# Nanobody variants against a stress responsive A/B barrel domain

The target is a bacterial Stress responsive A/B Barrel Domain protein.

Target sequence: MVNHIVLLKVRANVRPEVVEGLFGELEALRDKIPGITSFTGGPYSGPEGINKGFTHGFIMRFSDAGARDVYMDHPEHEVVKVRLREVLEAGPESLVAFDFEG

Starting nanobody, numbered sequentially along the chain: EVQLVESGGGLVQAGGSLRLSCAASGFTFLLYVMTWYRQAPGKEREWVAAISSRGSTAYADSVKGRFTISRDNSKNTVYLQMNSLKPEDTAVYYCNVQILTRRRRVEDYWGQGTQVTVSS

Backbone model:
Amino acid sequence: MVNHIVLLKVRANVRPEVVEGLFGELEALRDKIPGITSFTGGPYSGPEGINKGFTHGFIMRFSDAGARDVYMDHPEHEVVKVRLREVLEAGPESLVAFDFEG
Amino acid sequence: EVQLVESGGGLVQAGGSLRLSCAASGFTFLLYVMTWYRQAPGKEREWVAAISSRGSTAYADSVKGRFTISRDNSKNTVYLQMNSLKPEDTAVYYCNVQILTRRRRVEDYWGQGTQVTVSS
């Protein structure tokens, strides 16, 4: 199992339902791209406020590293990724990805 | 025009092996994920194996350890080596590619399929 964690800095003027819709599109990739085993995501809700400006996050899990790599190159993922980038703060610091096995 | 042509199917005894090929044309093969699917009579089409443009592979649980997908970018061909075949592997096997168009639409292309029959 591979856990693909993504944290996002969504612009303050983006309404919550827009992000909910994009996360729904990410979840729907389970039906379009082989090897995705689960998806969960949502807005930051921690009590400590140490989110470093990241407003949302998701975890996508894969059967193995090969499945994760296939996902990374997949056209259906690219369509959603382009839409997701349109709501992020400018620059490379608006997205961080962290992958681990387990 | 995108074309995918599968070959290599046939009748084989349980425990046997087959190698499927899919010859591709009409697109820049090396840039795309290639996927094998199968469809048994009366069932929905299911994915079997995928290979990324960089050669990373993924398999359905039912075939993991028995099937191997590979690609030869110089020949625009993807392969499926099927070992330790079971009657449950009986299906028409399809090669597939999904291509992202300039309008951000994913287009699916399928071959005509090749029949694999595994007798007990």

Every structure and binding outcome here is a computed prediction, not an experimental result.

## CDR3 and the CDR2 face

The first variant carries R103A in the nanobody's CDR3, and predicted affinity is essentially unchanged. Neither arginine nor alanine makes a lasting contact with the target, so the long, charged side chain appears dispensable. The starting design remains the current lead.

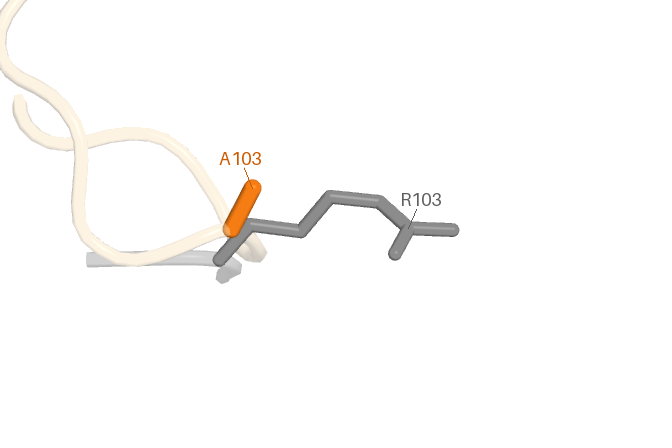
R103A has no target residue near enough to draw; in the close-ups, old side chains are gray, new ones orange and target residues blue. Here and below, any dashes link polar atoms that lie close in one sampled model; some don't hold up in repeat predictions, and the text doesn't count them.

With A58L in CDR2, predicted affinity rises. Alanine touches only the target's helical A67, whereas leucine also reaches P34 in a target loop, plausibly adding useful hydrophobic contact. Elsewhere, the nanobody's S53 gains a backbone hydrogen bond to target D73, and its L100 picks up target V79. This variant becomes the current lead.

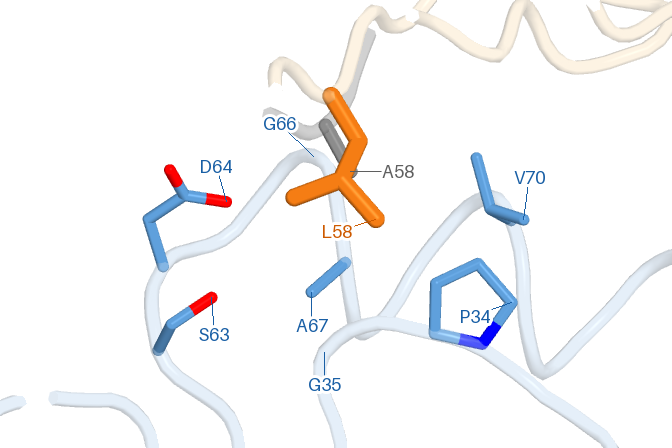
A58L is shown with target P34, G35, A67, V70 and their neighbors.

A50V, R54P and L58V, all in CDR2, together give a variant that is far inferior by the score. In the current lead, A50 rests on target V70, R54 grazes D73, and L58 spans P34 and A67. The variant has no reliably modelled binding position, so its contacts cannot be read. Branching at 50, a backbone-restricting proline at 54 or shorter reach at 58 could each contribute. None is kept.

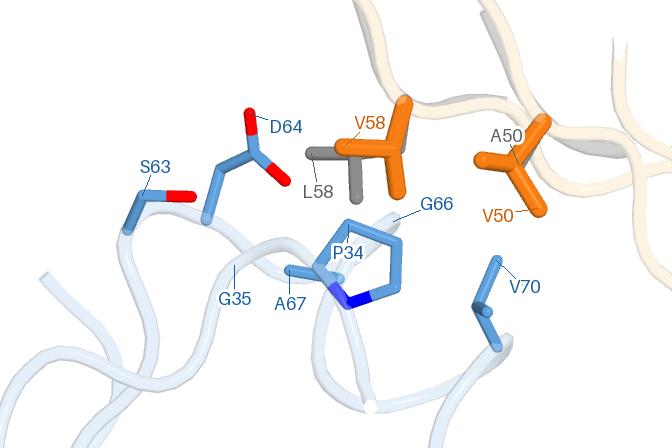
L58V and A50V are shown near target P34, A67 and V70.

A50K alone sends predicted affinity sharply down. The alanine methyl group lies against target V70, and with lysine there the prediction cannot place the nanobody with confidence. A long, charged side chain probably fits poorly in this close, nonpolar spot. A50 stays.

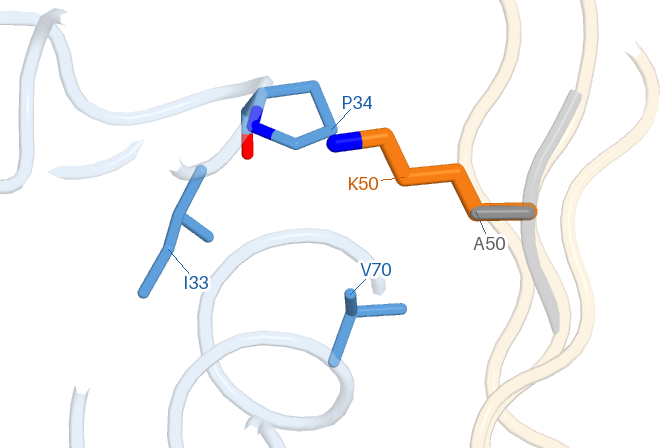
A50K, laid onto the earlier design's pose, is shown with target I33, P34 and V70.

The next variant combines S53E in CDR2 with R104K and V106Y in CDR3, and predicted affinity falls steeply. Beforehand, S53 hydrogen-bonds to target D73, R104 brushes V79 and V82, and V106 sits against P75 and E76. Afterward, no dependable complex emerges. Glutamate might repel D73 and tyrosine might crowd the target helix, but the effects cannot be separated. The current lead is unchanged.

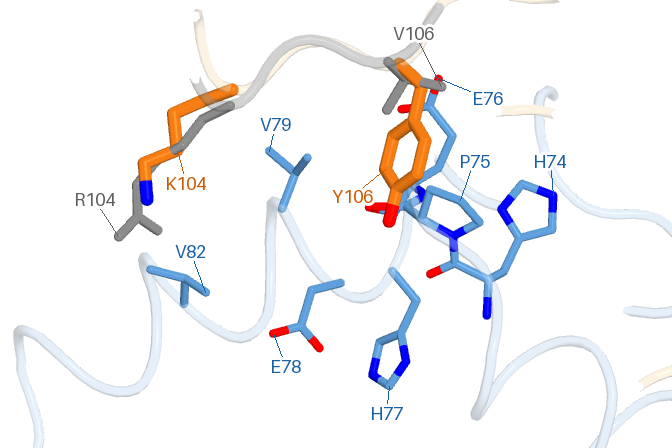
V106Y and R104K, laid onto the earlier design's pose, are shown beside target P75, E76, V79 and V82.

## Around the target's D73, A67 and V82

S53K proves superior by the score. Serine offers target D73 a side-chain and a backbone hydrogen bond. Lysine keeps the backbone bond, lies against the aspartate and forms a salt bridge with it. Pairing a positive charge with this acidic helix residue is the likely benefit, and K53 joins the current lead.

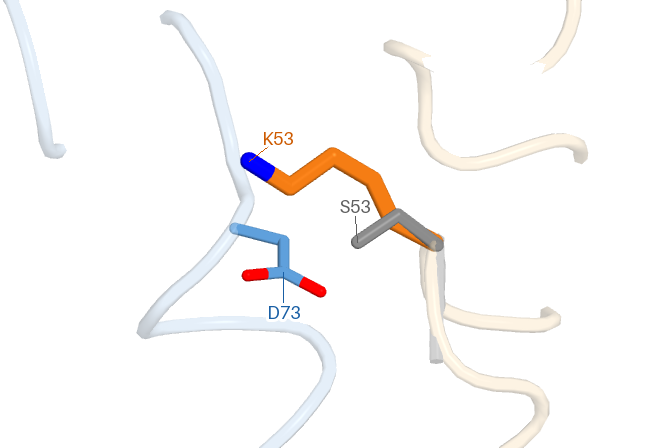
S53K is shown with target D73.

Predicted affinity falls with L58A, which restores the original residue. Leucine now covers target P34, G35 and A67, while alanine retains only A67. This mirrors the earlier substitution and suggests that reaching the target loop helps in this setting. L58 is retained.

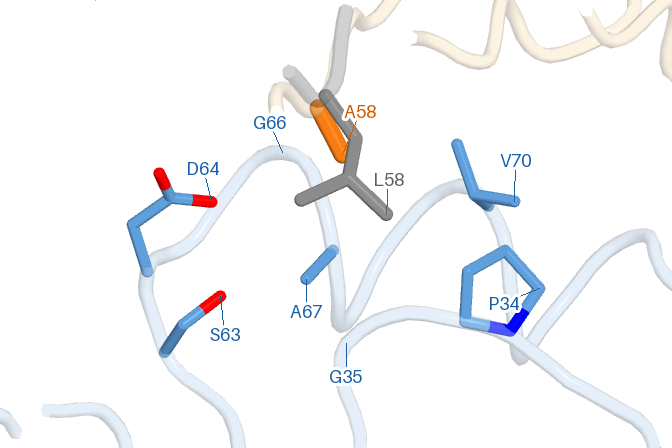
L58A is shown with target P34, G35, A67 and the surrounding residues.

R104F leaves the score about level. In the current lead, this CDR3 arginine forms a salt bridge with target E86; phenylalanine gives that up and leans on V82 instead. The ionic and hydrophobic contacts may be of similar worth, or neither may matter much. R104 stays.

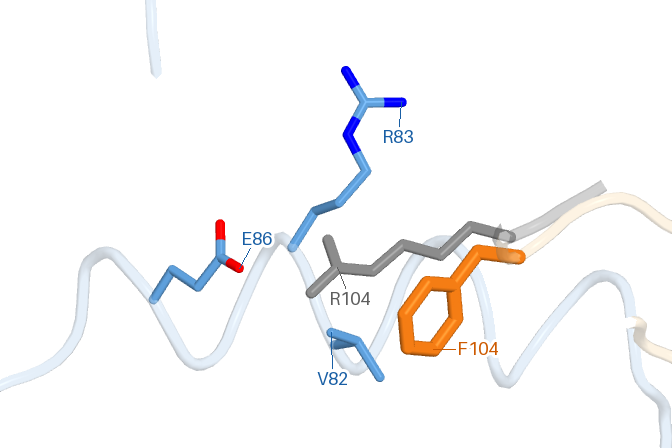
R104F is shown with target V82, R83 and E86.

Mutating CDR2 with S52N, K53D and S56D makes a variant that is much inferior by the score. In the current lead, S52 touches target D69 and V70, K53 pairs with D73, and S56 hydrogen-bonds to D69. The variant's placement is too uncertain to assign new contacts. Repulsion between two new aspartates and the two target aspartates is a reasonable explanation, though no single mutation can be blamed. All three are dropped.

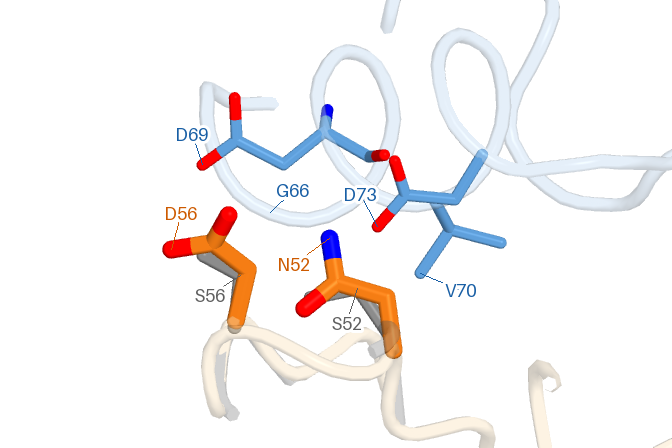
S56D and S52N, laid onto the earlier design's pose, are shown with target G66, D69, V70 and D73.

K53N by itself brings a large fall in predicted affinity. Asparagine still touches target D73, but the salt bridge and the backbone hydrogen bond are both gone. Since serine and lysine each make polar bonds to D73, the inference is that simply sitting next to the aspartate is not enough. The current lead keeps K53.

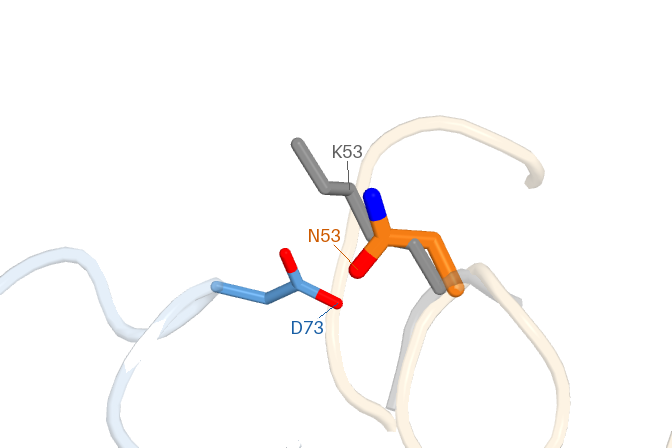
K53N is shown next to target D73.

For L58Y, the result is far inferior by the score. Leucine fits against target P34, G35 and A67, whereas the tyrosine variant finds no convincing docked arrangement. A site that accepts alanine and leucine may lack room for a rigid aromatic ring with a polar tip. The mutation is set aside.

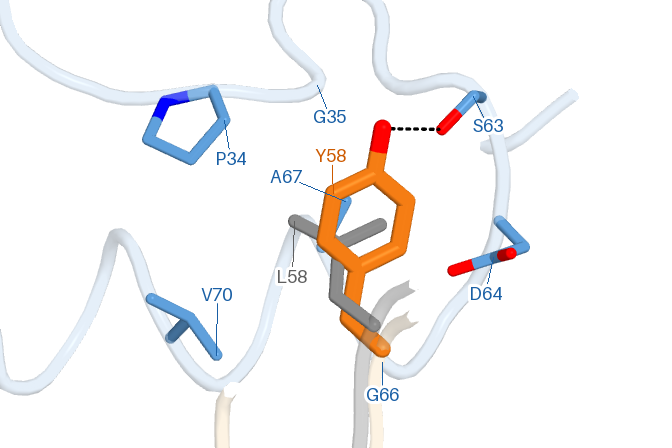
L58Y is shown among target P34, G35, A67, V70 and nearby residues.

## CDR3, CDR1 and the target's helical surface

Predicted affinity drops a long way with L100F in CDR3. Leucine contacts target E78 and V79. Phenylalanine keeps both and adds P75 and V82, while the nanobody's Q98 also comes against P75. These broader contacts do not explain the loss, and they show that touching more of the target need not improve a design. L100 stays.

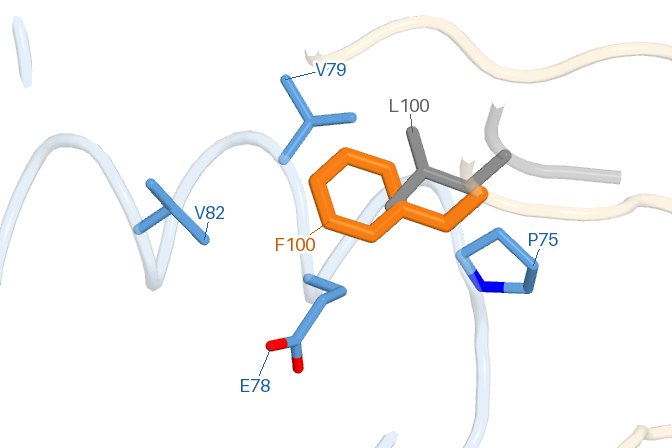
L100F is shown with target P75, E78, V79 and V82.

V33T in CDR1, paired with A50Q in CDR2, is greatly inferior by the score. Both original residues lie against target V70, and V33 also touches D73. The variant yields no trustworthy model of the complex. Both mutations bring polar groups to a hydrophobic contact, and glutamine adds bulk where lysine was poorly tolerated, but either could be responsible. Neither is carried forward.

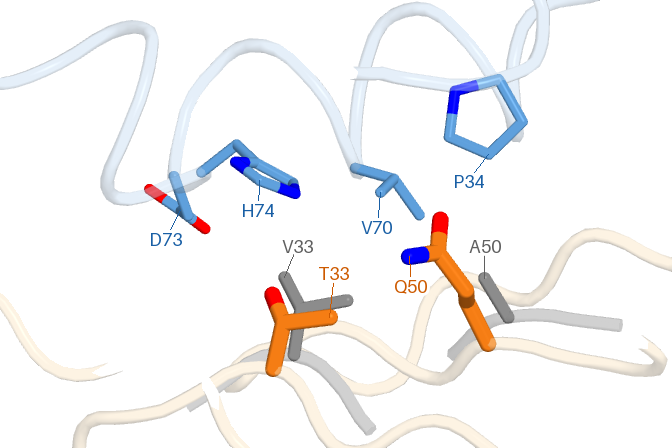
V33T and A50Q are shown with target P34, V70, D73 and H74.

When F29D and Y32W in CDR1 are combined with R103A in CDR3, predicted affinity rises. Positions 29 and 103 have no persistent target contact before or after. Y32 has none either, and its replacement, W32, only skims target D73 and P75.

The neighboring contacts rearrange. The nanobody's V33 moves from target D73 to H74, and S52 now touches and hydrogen-bonds to D73. Meanwhile A50 leaves target V70, and K53 loses its backbone bond to D73. A subtle reseating of the loops may underlie the gain. R103A was neutral alone in the starting design, but no mutation is isolated in this background. All three enter the current lead.

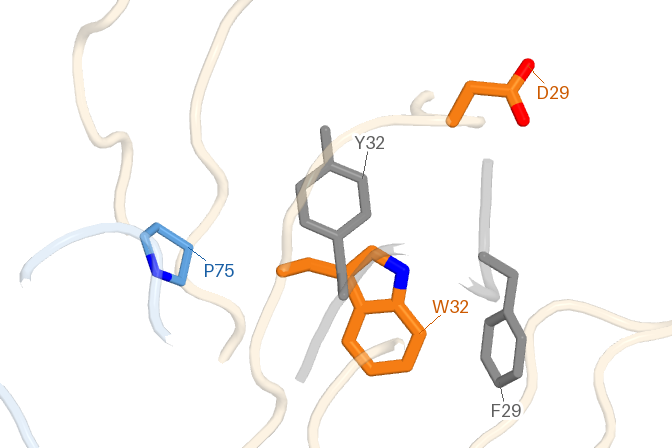
Y32W and F29D are shown with target P75.

## The CDR2 edge and the target's D64 to D73 stretch

The variant with L58A in CDR2 and D108E in CDR3 is superior by the score. Leucine contacts target P34, G66 and A67; alanine contacts A67 and V70, and the nanobody's framework W47 gains target G35. Position 108 stays clear of the target with either acid. L58A alone lowered predicted affinity earlier, so the difference may come from D108E, from the intervening mutations, or from their combination. This variant becomes the current lead.

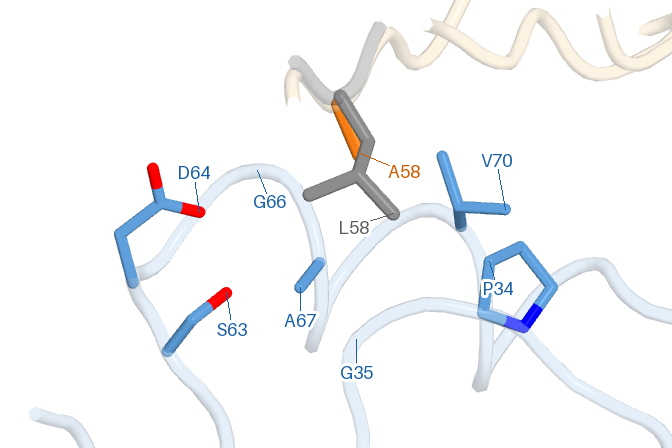
L58A is shown with target P34, G35, G66, A67, V70 and their neighbors.

L31F in CDR1, together with R54K and A58K in CDR2, causes a steep fall in predicted affinity. F31 keeps target E78 but loses the P75 contact that leucine makes. K54 stays against D73 and adds a salt bridge. K58 keeps A67, trades V70 for D64 and G66, and forms a salt bridge with D64 and a hydrogen bond to S63.

Elsewhere, the nanobody's V33 loses target V70, W47 loses G35, and Q98 loses its hydrogen bond to the backbone of target K32. The new charge pairs may come at the expense of close packing, although the three mutations cannot be judged separately. The variant is not kept.

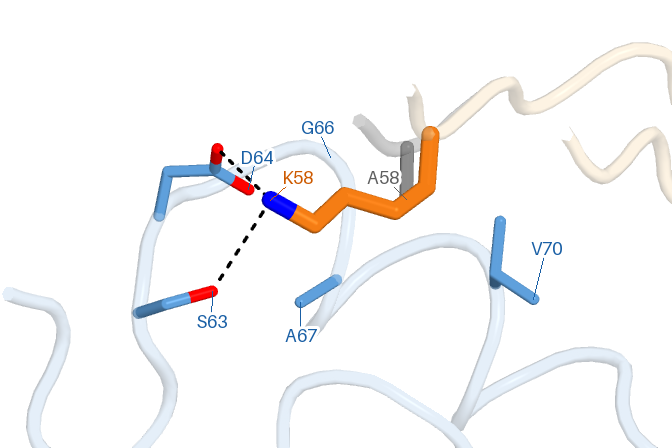
A58K is shown with target S63, D64, G66, A67 and V70.

S56N in CDR2 makes no appreciable difference to predicted affinity. Like serine, asparagine touches target D69 and hydrogen-bonds to D73, though it no longer contacts V70. Either neutral polar residue seems able to serve here, and S56 stays.

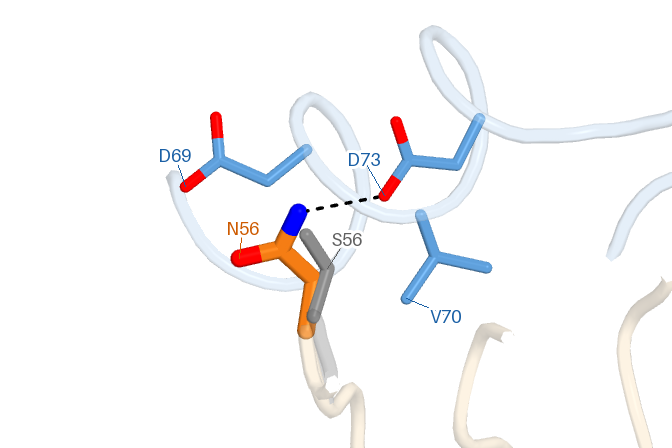
S56N is shown with target D69, V70 and D73.

## The resulting interface

The best design overall is the variant that introduced L58A with D108E. It differs from the start by F29D, Y32W, S53K, R103A and D108E, with position 58 back at alanine. It is far superior to the starting nanobody by the score, and its interface is predicted with confidence.

Final nanobody: EVQLVESGGGLVQAGGSLRLSCAASGFTDLLWVMTWYRQAPGKEREWVAAISKRGSTAYADSVKGRFTISRDNSKNTVYLQMNSLKPEDTAVYYCNVQILTRARRVEEYWGQGTQVTVSS

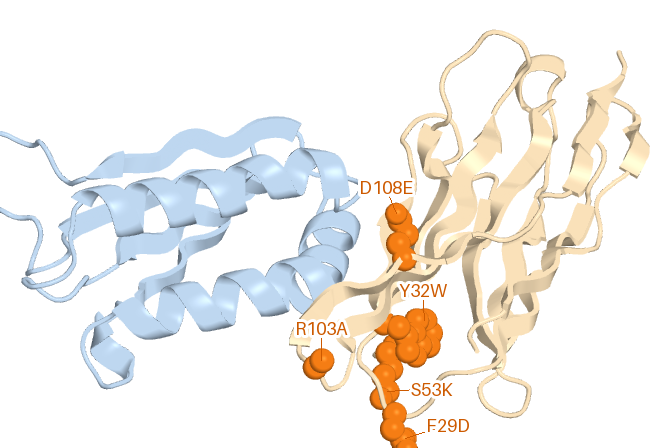
The whole final complex is shown with the target in pale blue, the nanobody in pale orange and the side chains that differ from the start as orange spheres.

The predictions favor compact nonpolar side chains around the target's A67 and V70, where the nanobody places V33 and A58. Position 50 does best as alanine, even though its direct contact lapses along the way. Position 58 takes alanine or leucine depending on the rest of the sequence. Beside it, framework W47 covers target P34 and G35, and the nanobody's K64 pairs with target D64.

At the acidic D69 and D73, the predictions favor hydrogen-bond donors and positive charge in CDR2. S52 and S56 both bond to D73, R54 lies against it, and asparagine is an acceptable alternative at 56. Lysine is the best residue tested at 53, although its salt bridge is not a steady feature of the final model.

Along the target's H74 to E78, the favored arrangement has aliphatic L31, V33, L100 and V106 gathered around P75. Q98 hydrogen-bonds to target H74 and the backbone of target K32. R104 now pairs with target E78, though phenylalanine was tolerated at 104 in an earlier design.

The clearest things to avoid, each predicted to be costly on its own, are lysine at 50, asparagine at 53, tyrosine at 58 and phenylalanine at 100. With less certainty, because they were tried only in combination, the predictions also disfavor acidic residues facing D69 and D73, polar residues crowding V70, and new salt bridges that come with a loss of existing packing.